# Fitting an antibody to an immunity protein 35 domain

How can an antibody hold a surface that mixes aromatic rings, charged side chains and an exposed strand? Rings favor nonpolar cover, but nearby polar groups need partners if they give up their water. This site, on a bacterial immunity protein 35 domain-containing protein, poses both problems. Nothing here is measured: the structures are computed, and every binding outcome is inferred from them.

Target sequence: MTDLLTLAFEWRKSNGYIDKGGVIVLLDYEIQGWVDLLRNPEHWEPGCIAITEDGTLYKAIGGNSYDGADRWQILEKI

Starting antibody, heavy and light variable domains: VH: EVQLVESGGGLVQPGGSLRLSCAASGFTVSDYYIHWVRQAPGKGLEWVASILPSDGDISYADSVKGRFTISADTSKNTAYLQMNSLRAEDTAVYYCARLLDIEGEVYVWLNPIGYWGQGTLVTVSS VL: DIQMTQSPSSLSASVGDRVTITCRASQSILSALAWYQQKPGKAPKLLIYSASTLQSGVPSRFSGSRSGTDFTLTISSLQPEDFATYYCQQSRSGITFGQGTKVEIK

Numbering runs sequentially along each chain. At the start, the heavy chain's CDR-H3 loop makes backbone hydrogen bonds with target Q32, W34 and D36, while the light chain meets the target around E42 to E45 and S65 to D67.

## 1. Light S31V

What does light S31V mean for binding? It is predicted to enhance it, and this mutant becomes the best design so far.

Serine and valine both lie against target H43 from CDR-L1, but a nonpolar side chain may suit that ring better than a hydroxyl. Elsewhere, heavy E105 gains a hydrogen bond to target N40, and heavy W109 leaves target W44.

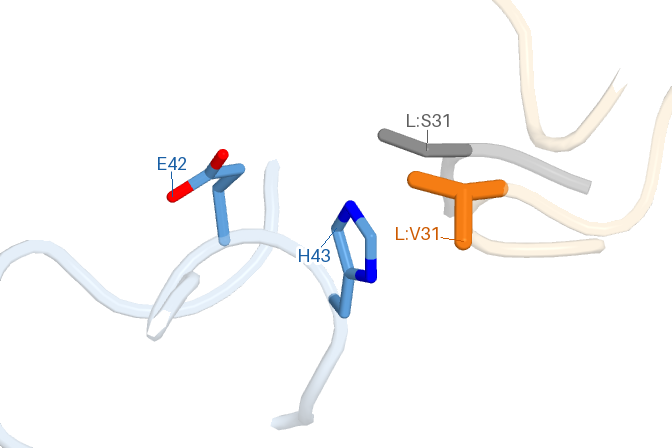
Light S31V near target E42 and H43, with the old side chain gray, the new one orange and target residues blue. The close-ups each come from a single predicted structure, whose polar contacts are dashed; the text follows the consensus of the predictions, so the two can differ.

## 2. Heavy V108I

Will the target be held less tightly after heavy V108I? Yes, the model expects a looser hold, so valine stays.

Both residues touch target Q32 and hydrogen-bond to its backbone. Heavy W109 regains target W44, while heavy E105 loses its bond to target N40. The extra carbon finds no new partner and may nudge the loop.

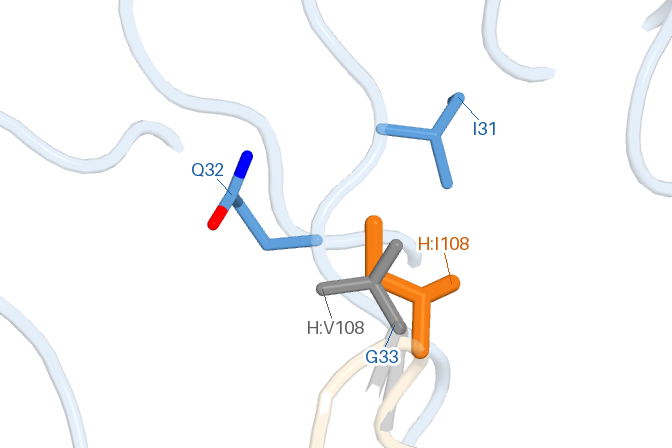
Heavy V108I beside target I31, Q32 and G33.

## 3. Light R92E

Would you expect light R92E to destabilise the complex? Yes, the predicted loss is large, and arginine is retained.

In CDR-L3, arginine only grazes target Q32 and E45, yet with glutamate the antibody cannot be placed reliably. Putting a negative charge near target E45 plausibly creates repulsion.

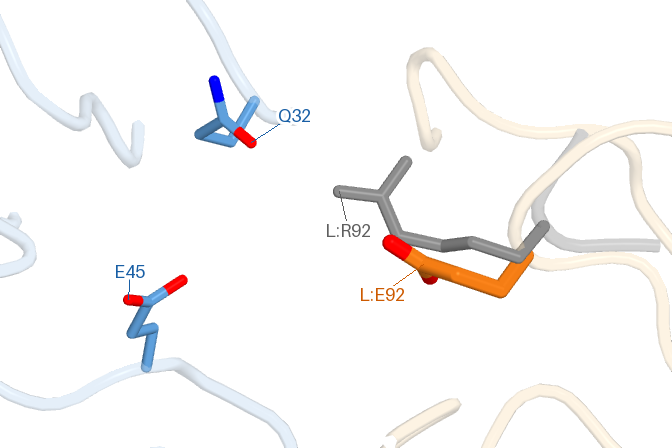
Light R92E with target Q32 and E45.

## 4. Heavy Y32H and Y107F

What should we expect from heavy Y32H together with heavy Y107F? Much stronger predicted binding, and both mutations are carried forward.

Heavy position 32, in CDR-H1, makes no consistent target contact either way. At heavy 107, phenylalanine gives up tyrosine's hydrogen bond to target H43 but still rests against target W44. The heavy G104 backbone gains a bond to target R39, and light S28 meets target Y66. Losing the hydroxyl may let the loop settle, but neither mutation can be credited alone.

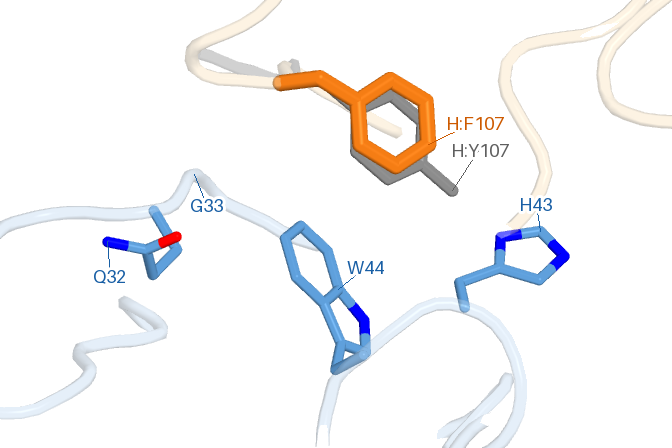
Heavy Y107F among target Q32, G33, H43 and W44.

## 5. Light L30I

Will light L30I let the antibody engage more strongly? No, far less strongly in the prediction, so leucine remains.

Leucine lies against target E45, whereas isoleucine meets target H43. Heavy V108 and W109 pick up target I31 and W44, respectively, but heavy G104 loses its bond to target R39. Isoleucine branches closer to the backbone, which may fit this spot poorly.

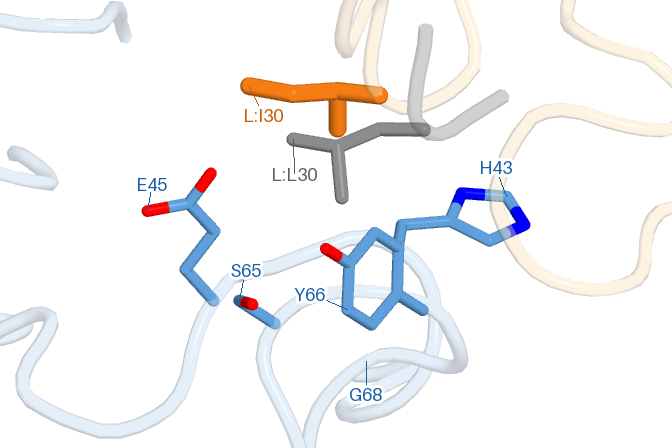
Light L30I near target H43, E45 and Y66.

## 6. Heavy F107L

Is it true that heavy F107L binds more poorly than the best design so far? Yes, according to the model, and it is set aside.

Leucine still touches target W44, and heavy W109 joins it. However, heavy G104 loses its bond to target R39, and heavy E105 its bonds to target N40 and H43. The flat phenyl ring may help position these neighbors.

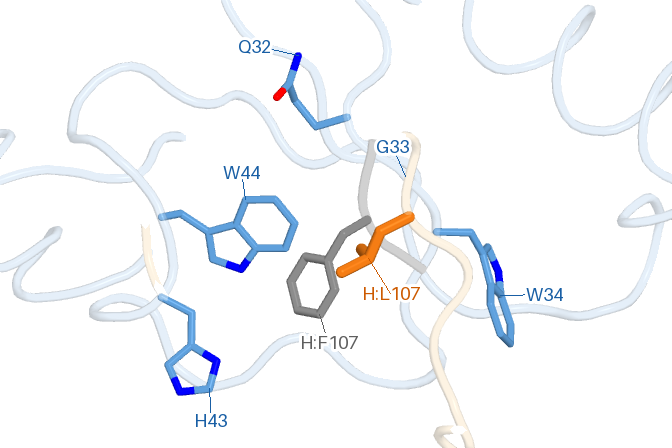
Heavy F107L near target W34, H43 and W44.

## 7. Heavy E105D

What is the consequence of heavy E105D? Predicted binding falls sharply, and glutamate is kept.

Glutamate lies along target V35 and hydrogen-bonds to target N40 and H43. With aspartate, no dependable arrangement of the complex emerges. The charge is unchanged, so the shorter reach is a likely cause.

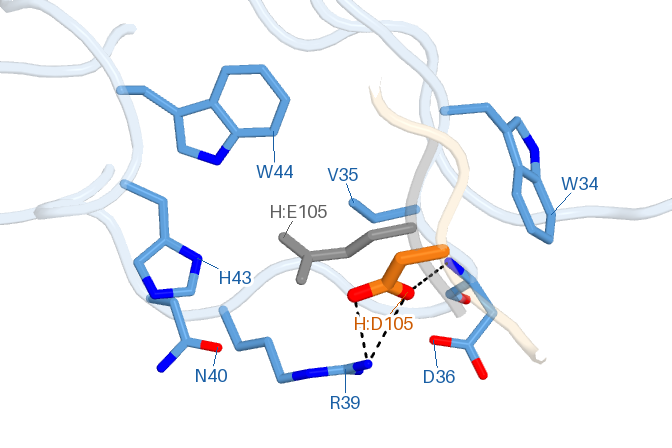
Heavy E105D with target V35, R39, N40 and H43.

## 8. Light V31S

Does light V31S loosen the grip on the target? Yes, the computed grip is much weaker, so valine stays.

Valine sits against target H43, while the restored serine only brushes target E42 and H43. Light L30 gains contact with target W44, apparently without making up for the lost nonpolar cover.

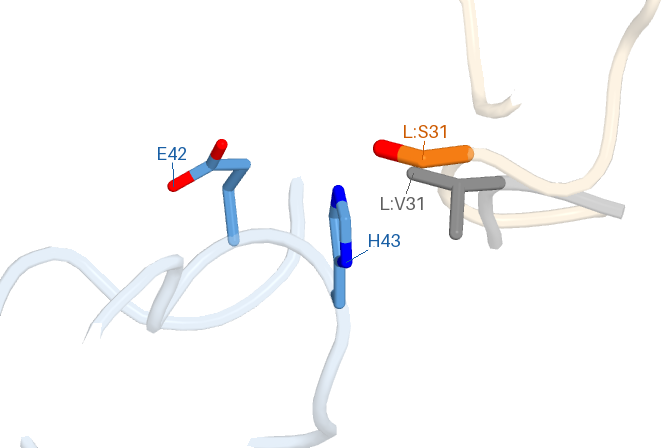
Light V31S beside target E42 and H43.

## 9. Light S28D

Should light S28D make the complex less stable? Yes, much less stable in the model, and the mutant is dropped.

Serine in CDR-L1 hydrogen-bonds to the backbone of target S65 and touches target Y66. Aspartate keeps no lasting contact. It cannot donate a hydrogen bond as serine does, and its charge may be unwelcome near the target's acidic residues.

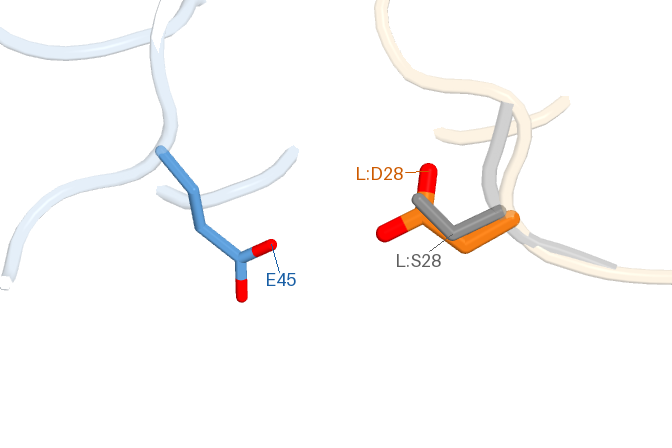
Light S28D with target E45, the old binder laid onto the new pose.

## 10. Heavy V106L and F107W

What happens if heavy V106L and F107W are combined? Expect far weaker binding, by the prediction, so neither is kept.

Leucine preserves valine's contacts with target W11, Y17 and W34, including the backbone bond, and tryptophan still meets target W44. Heavy E105, however, trades its bonds to target N40 and H43 for a salt bridge with target R39, which loses its bond to heavy G104. Added bulk may displace the loop, though either mutation could be responsible.

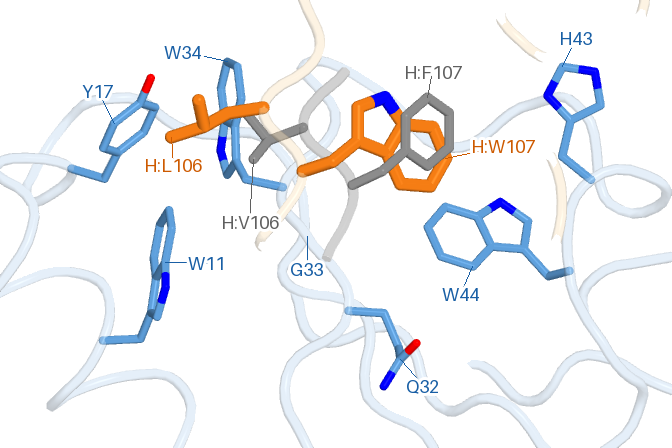
Heavy V106L and F107W with target W11, Y17, W34 and W44.

## 11. Heavy L110G

Does heavy L110G strengthen engagement? Yes, in the model it does, and this mutant becomes the best design so far.

Neither residue makes a persistent target contact, but the neighbors gain: heavy V108 reaches target I31, and heavy W109 meets target Q32 and W44. Glycine's small size and flexibility may let CDR-H3 lie closer to the target.

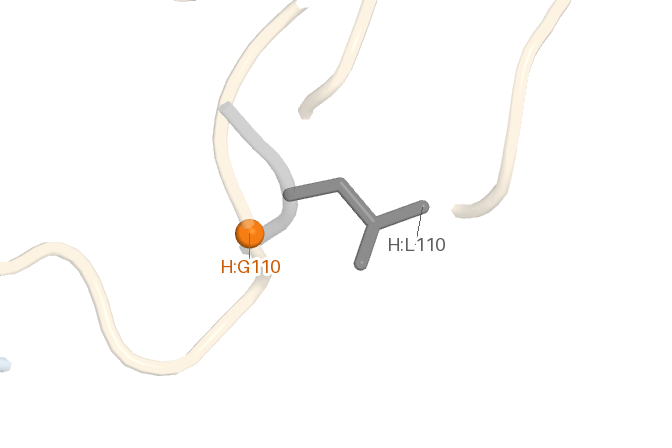
Heavy L110G, with no target residue close enough to be drawn.

## 12. Light L30I

With heavy G110 in place, is light L30I a poorer binder than the best design so far? Yes, it is predicted to be far poorer, and leucine stays.

This time isoleucine keeps leucine's contact with target E45 and adds target H43. The contacts do not explain the loss, though the repeated result suggests that side-chain shape matters.

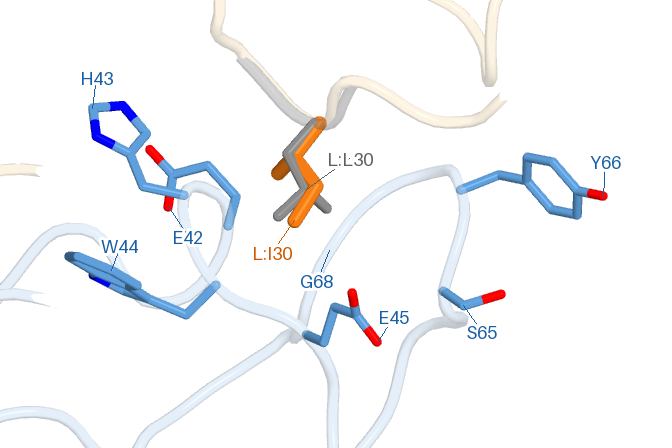
Light L30I among target H43, W44, E45 and Y66.

## 13. Light L30S

How does light L30S affect binding? It reduces predicted binding and is not adopted.

Serine swaps the contact with target E45 for a hydrogen bond to the backbone of target H43. Meanwhile, light S28 loses hold of target S65 and Y66. Leucine's shape may help seat CDR-L1 in a way the new bond cannot.

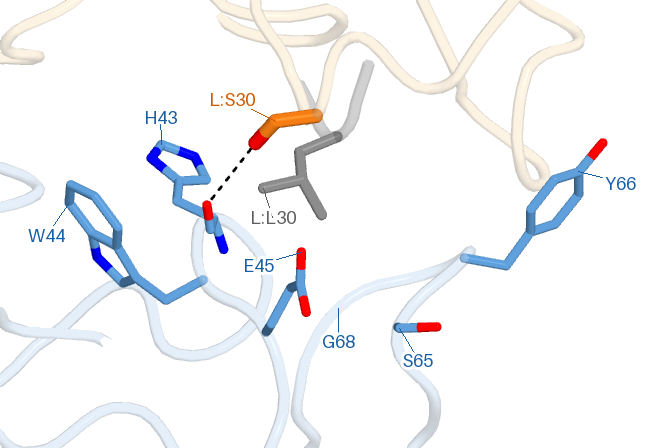
Light L30S near target H43, E45, S65 and Y66.

## 14. Light V31A

Is the target bound less tightly after light V31A? No, about equally tightly in the model, and the design keeps valine.

Alanine still contacts target H43. A methyl group seems sufficient, suggesting that nonpolar character matters more here than bulk.

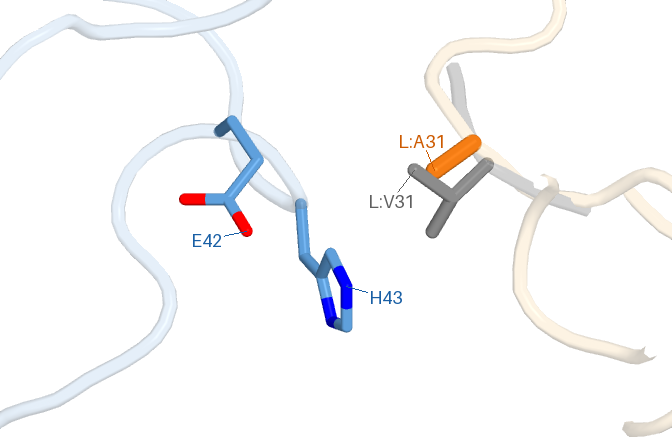
Light V31A next to target E42 and H43.

## 15. Heavy E105T and light L30N

Would heavy E105T with light L30N destabilise the complex? Yes, the computed stability drops steeply, and both are discarded.

Threonine bonds to target R39, giving up glutamate's contacts with target V35, N40 and H43. Asparagine leaves target E45 for the backbone of target H43, and light S28 again loses target S65 and Y66. The new bonds seem poor replacements, but the loss cannot be divided between the mutations.

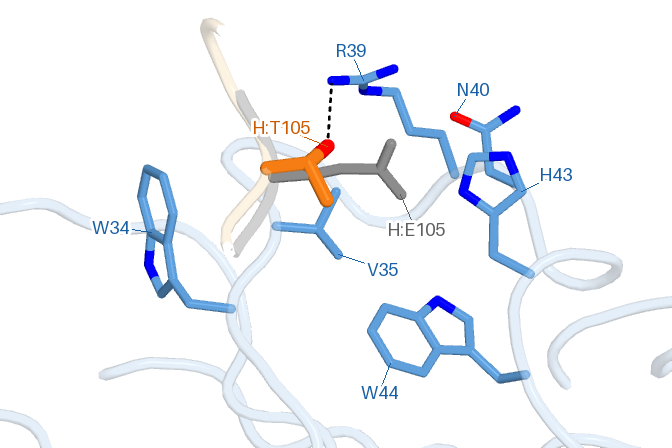
Heavy E105T with target V35, R39, N40 and H43.

## 16. Heavy G104H

What would you expect of heavy G104H? Roughly unchanged predicted binding, so glycine is left in place.

Histidine keeps the backbone bond with target D36 and also leans against that residue, but the bond to target R39 goes. Heavy E105 gains close contact with target H43 and W44. These changes may cancel out.

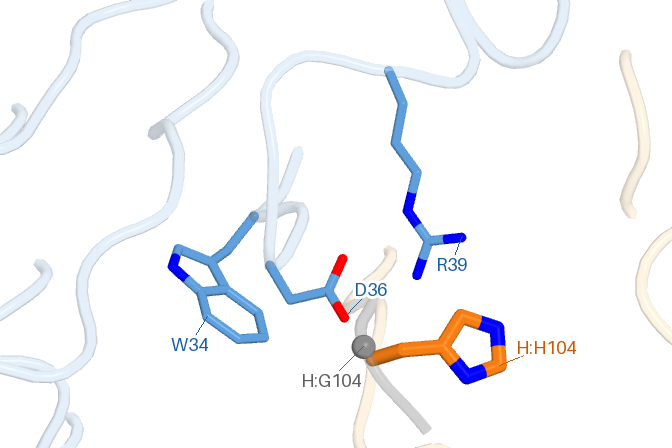
Heavy G104H beside target W34, D36 and R39.

## 17. Light V31S

Will light V31S engage more strongly now that heavy G110 is present? No, the model has it binding less strongly, and valine is retained.

Serine, like valine, touches target H43, but light L30 loses target E45. Contact alone seems insufficient, consistent with a preference for a nonpolar group here.

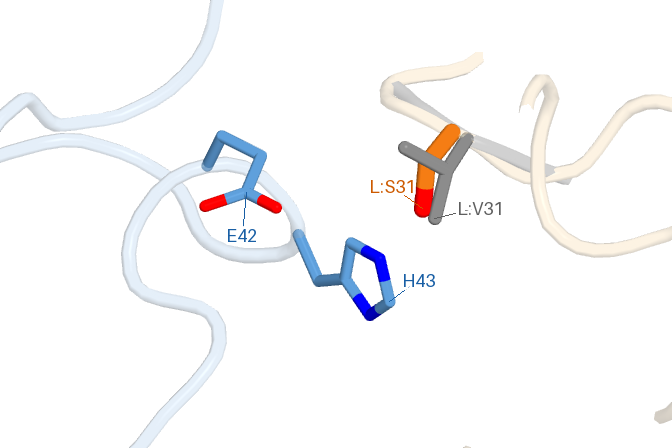
Light V31S with target E42 and H43.

## 18. Heavy E105L

Is it fair to say that heavy E105L binds more poorly than the best design so far? Yes, as a prediction, so glutamate remains.

Leucine preserves the contact with target V35, but its side chain cannot hydrogen-bond to target N40 or H43. The position appears to need both reach and a polar tip.

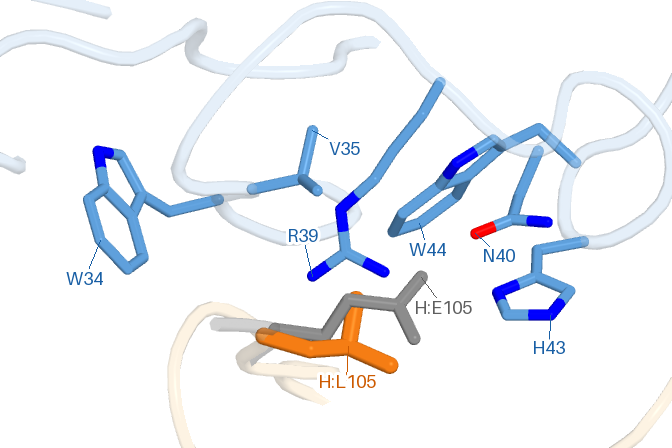
Heavy E105L among target V35, N40, H43 and W44.

## What does this target want from a binder?

The best design overall comes from mutant 11 and carries light S31V with heavy Y32H, Y107F and L110G. Its interface is modelled confidently, and it is predicted to bind far better than the starting antibody.

Final sequences: VH: EVQLVESGGGLVQPGGSLRLSCAASGFTVSDHYIHWVRQAPGKGLEWVASILPSDGDISYADSVKGRFTISADTSKNTAYLQMNSLRAEDTAVYYCARLLDIEGEVFVWGNPIGYWGQGTLVTVSS VL: DIQMTQSPSSLSASVGDRVTITCRASQSILVALAWYQQKPGKAPKLLIYSASTLQSGVPSRFSGSRSGTDFTLTISSLQPEDFATYYCQQSRSGITFGQGTKVEIK

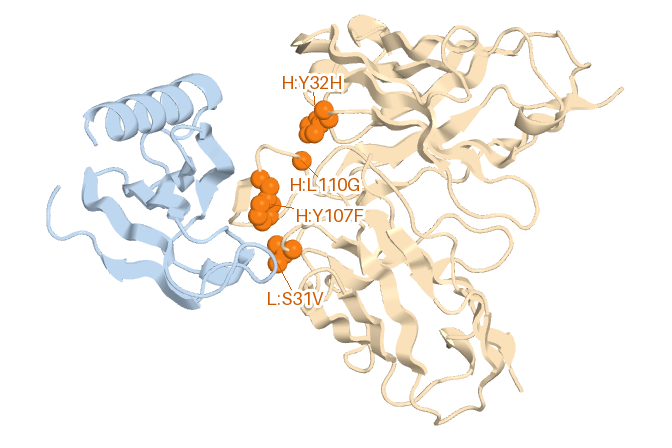
The whole final complex, with the target pale blue, the binder pale orange and side chains that differ from the start as orange spheres.

The predictions favor a CDR-H3 whose backbone pairs with target D36, W34 and Q32 through heavy 104, 106 and 108. Heavy V106 covers target W11, Y17 and W34, heavy V108 meets target I31 and Q32, and heavy F107 and W109 rest against target W44. Heavy 105 does best as glutamate, reaching target N40 and H43. Glycine is favored at heavy 110, and heavy 104 tolerates histidine.

On the light chain, they favor serine at 28 for the target S65 backbone, leucine at 30 against target E45, and valine or alanine at 31 against target H43. Light framework residues R66, G68 and T69 also hold the target around Y66 and D67, though no mutant tests them.

The predictions argue against acidic residues at light 28 and 92, isoleucine or serine at light 30, and serine at light 31. On the heavy chain, they disfavor a shorter or nonpolar residue at 105, leucine at 107, isoleucine at 108, and enlarging 106 and 107 together.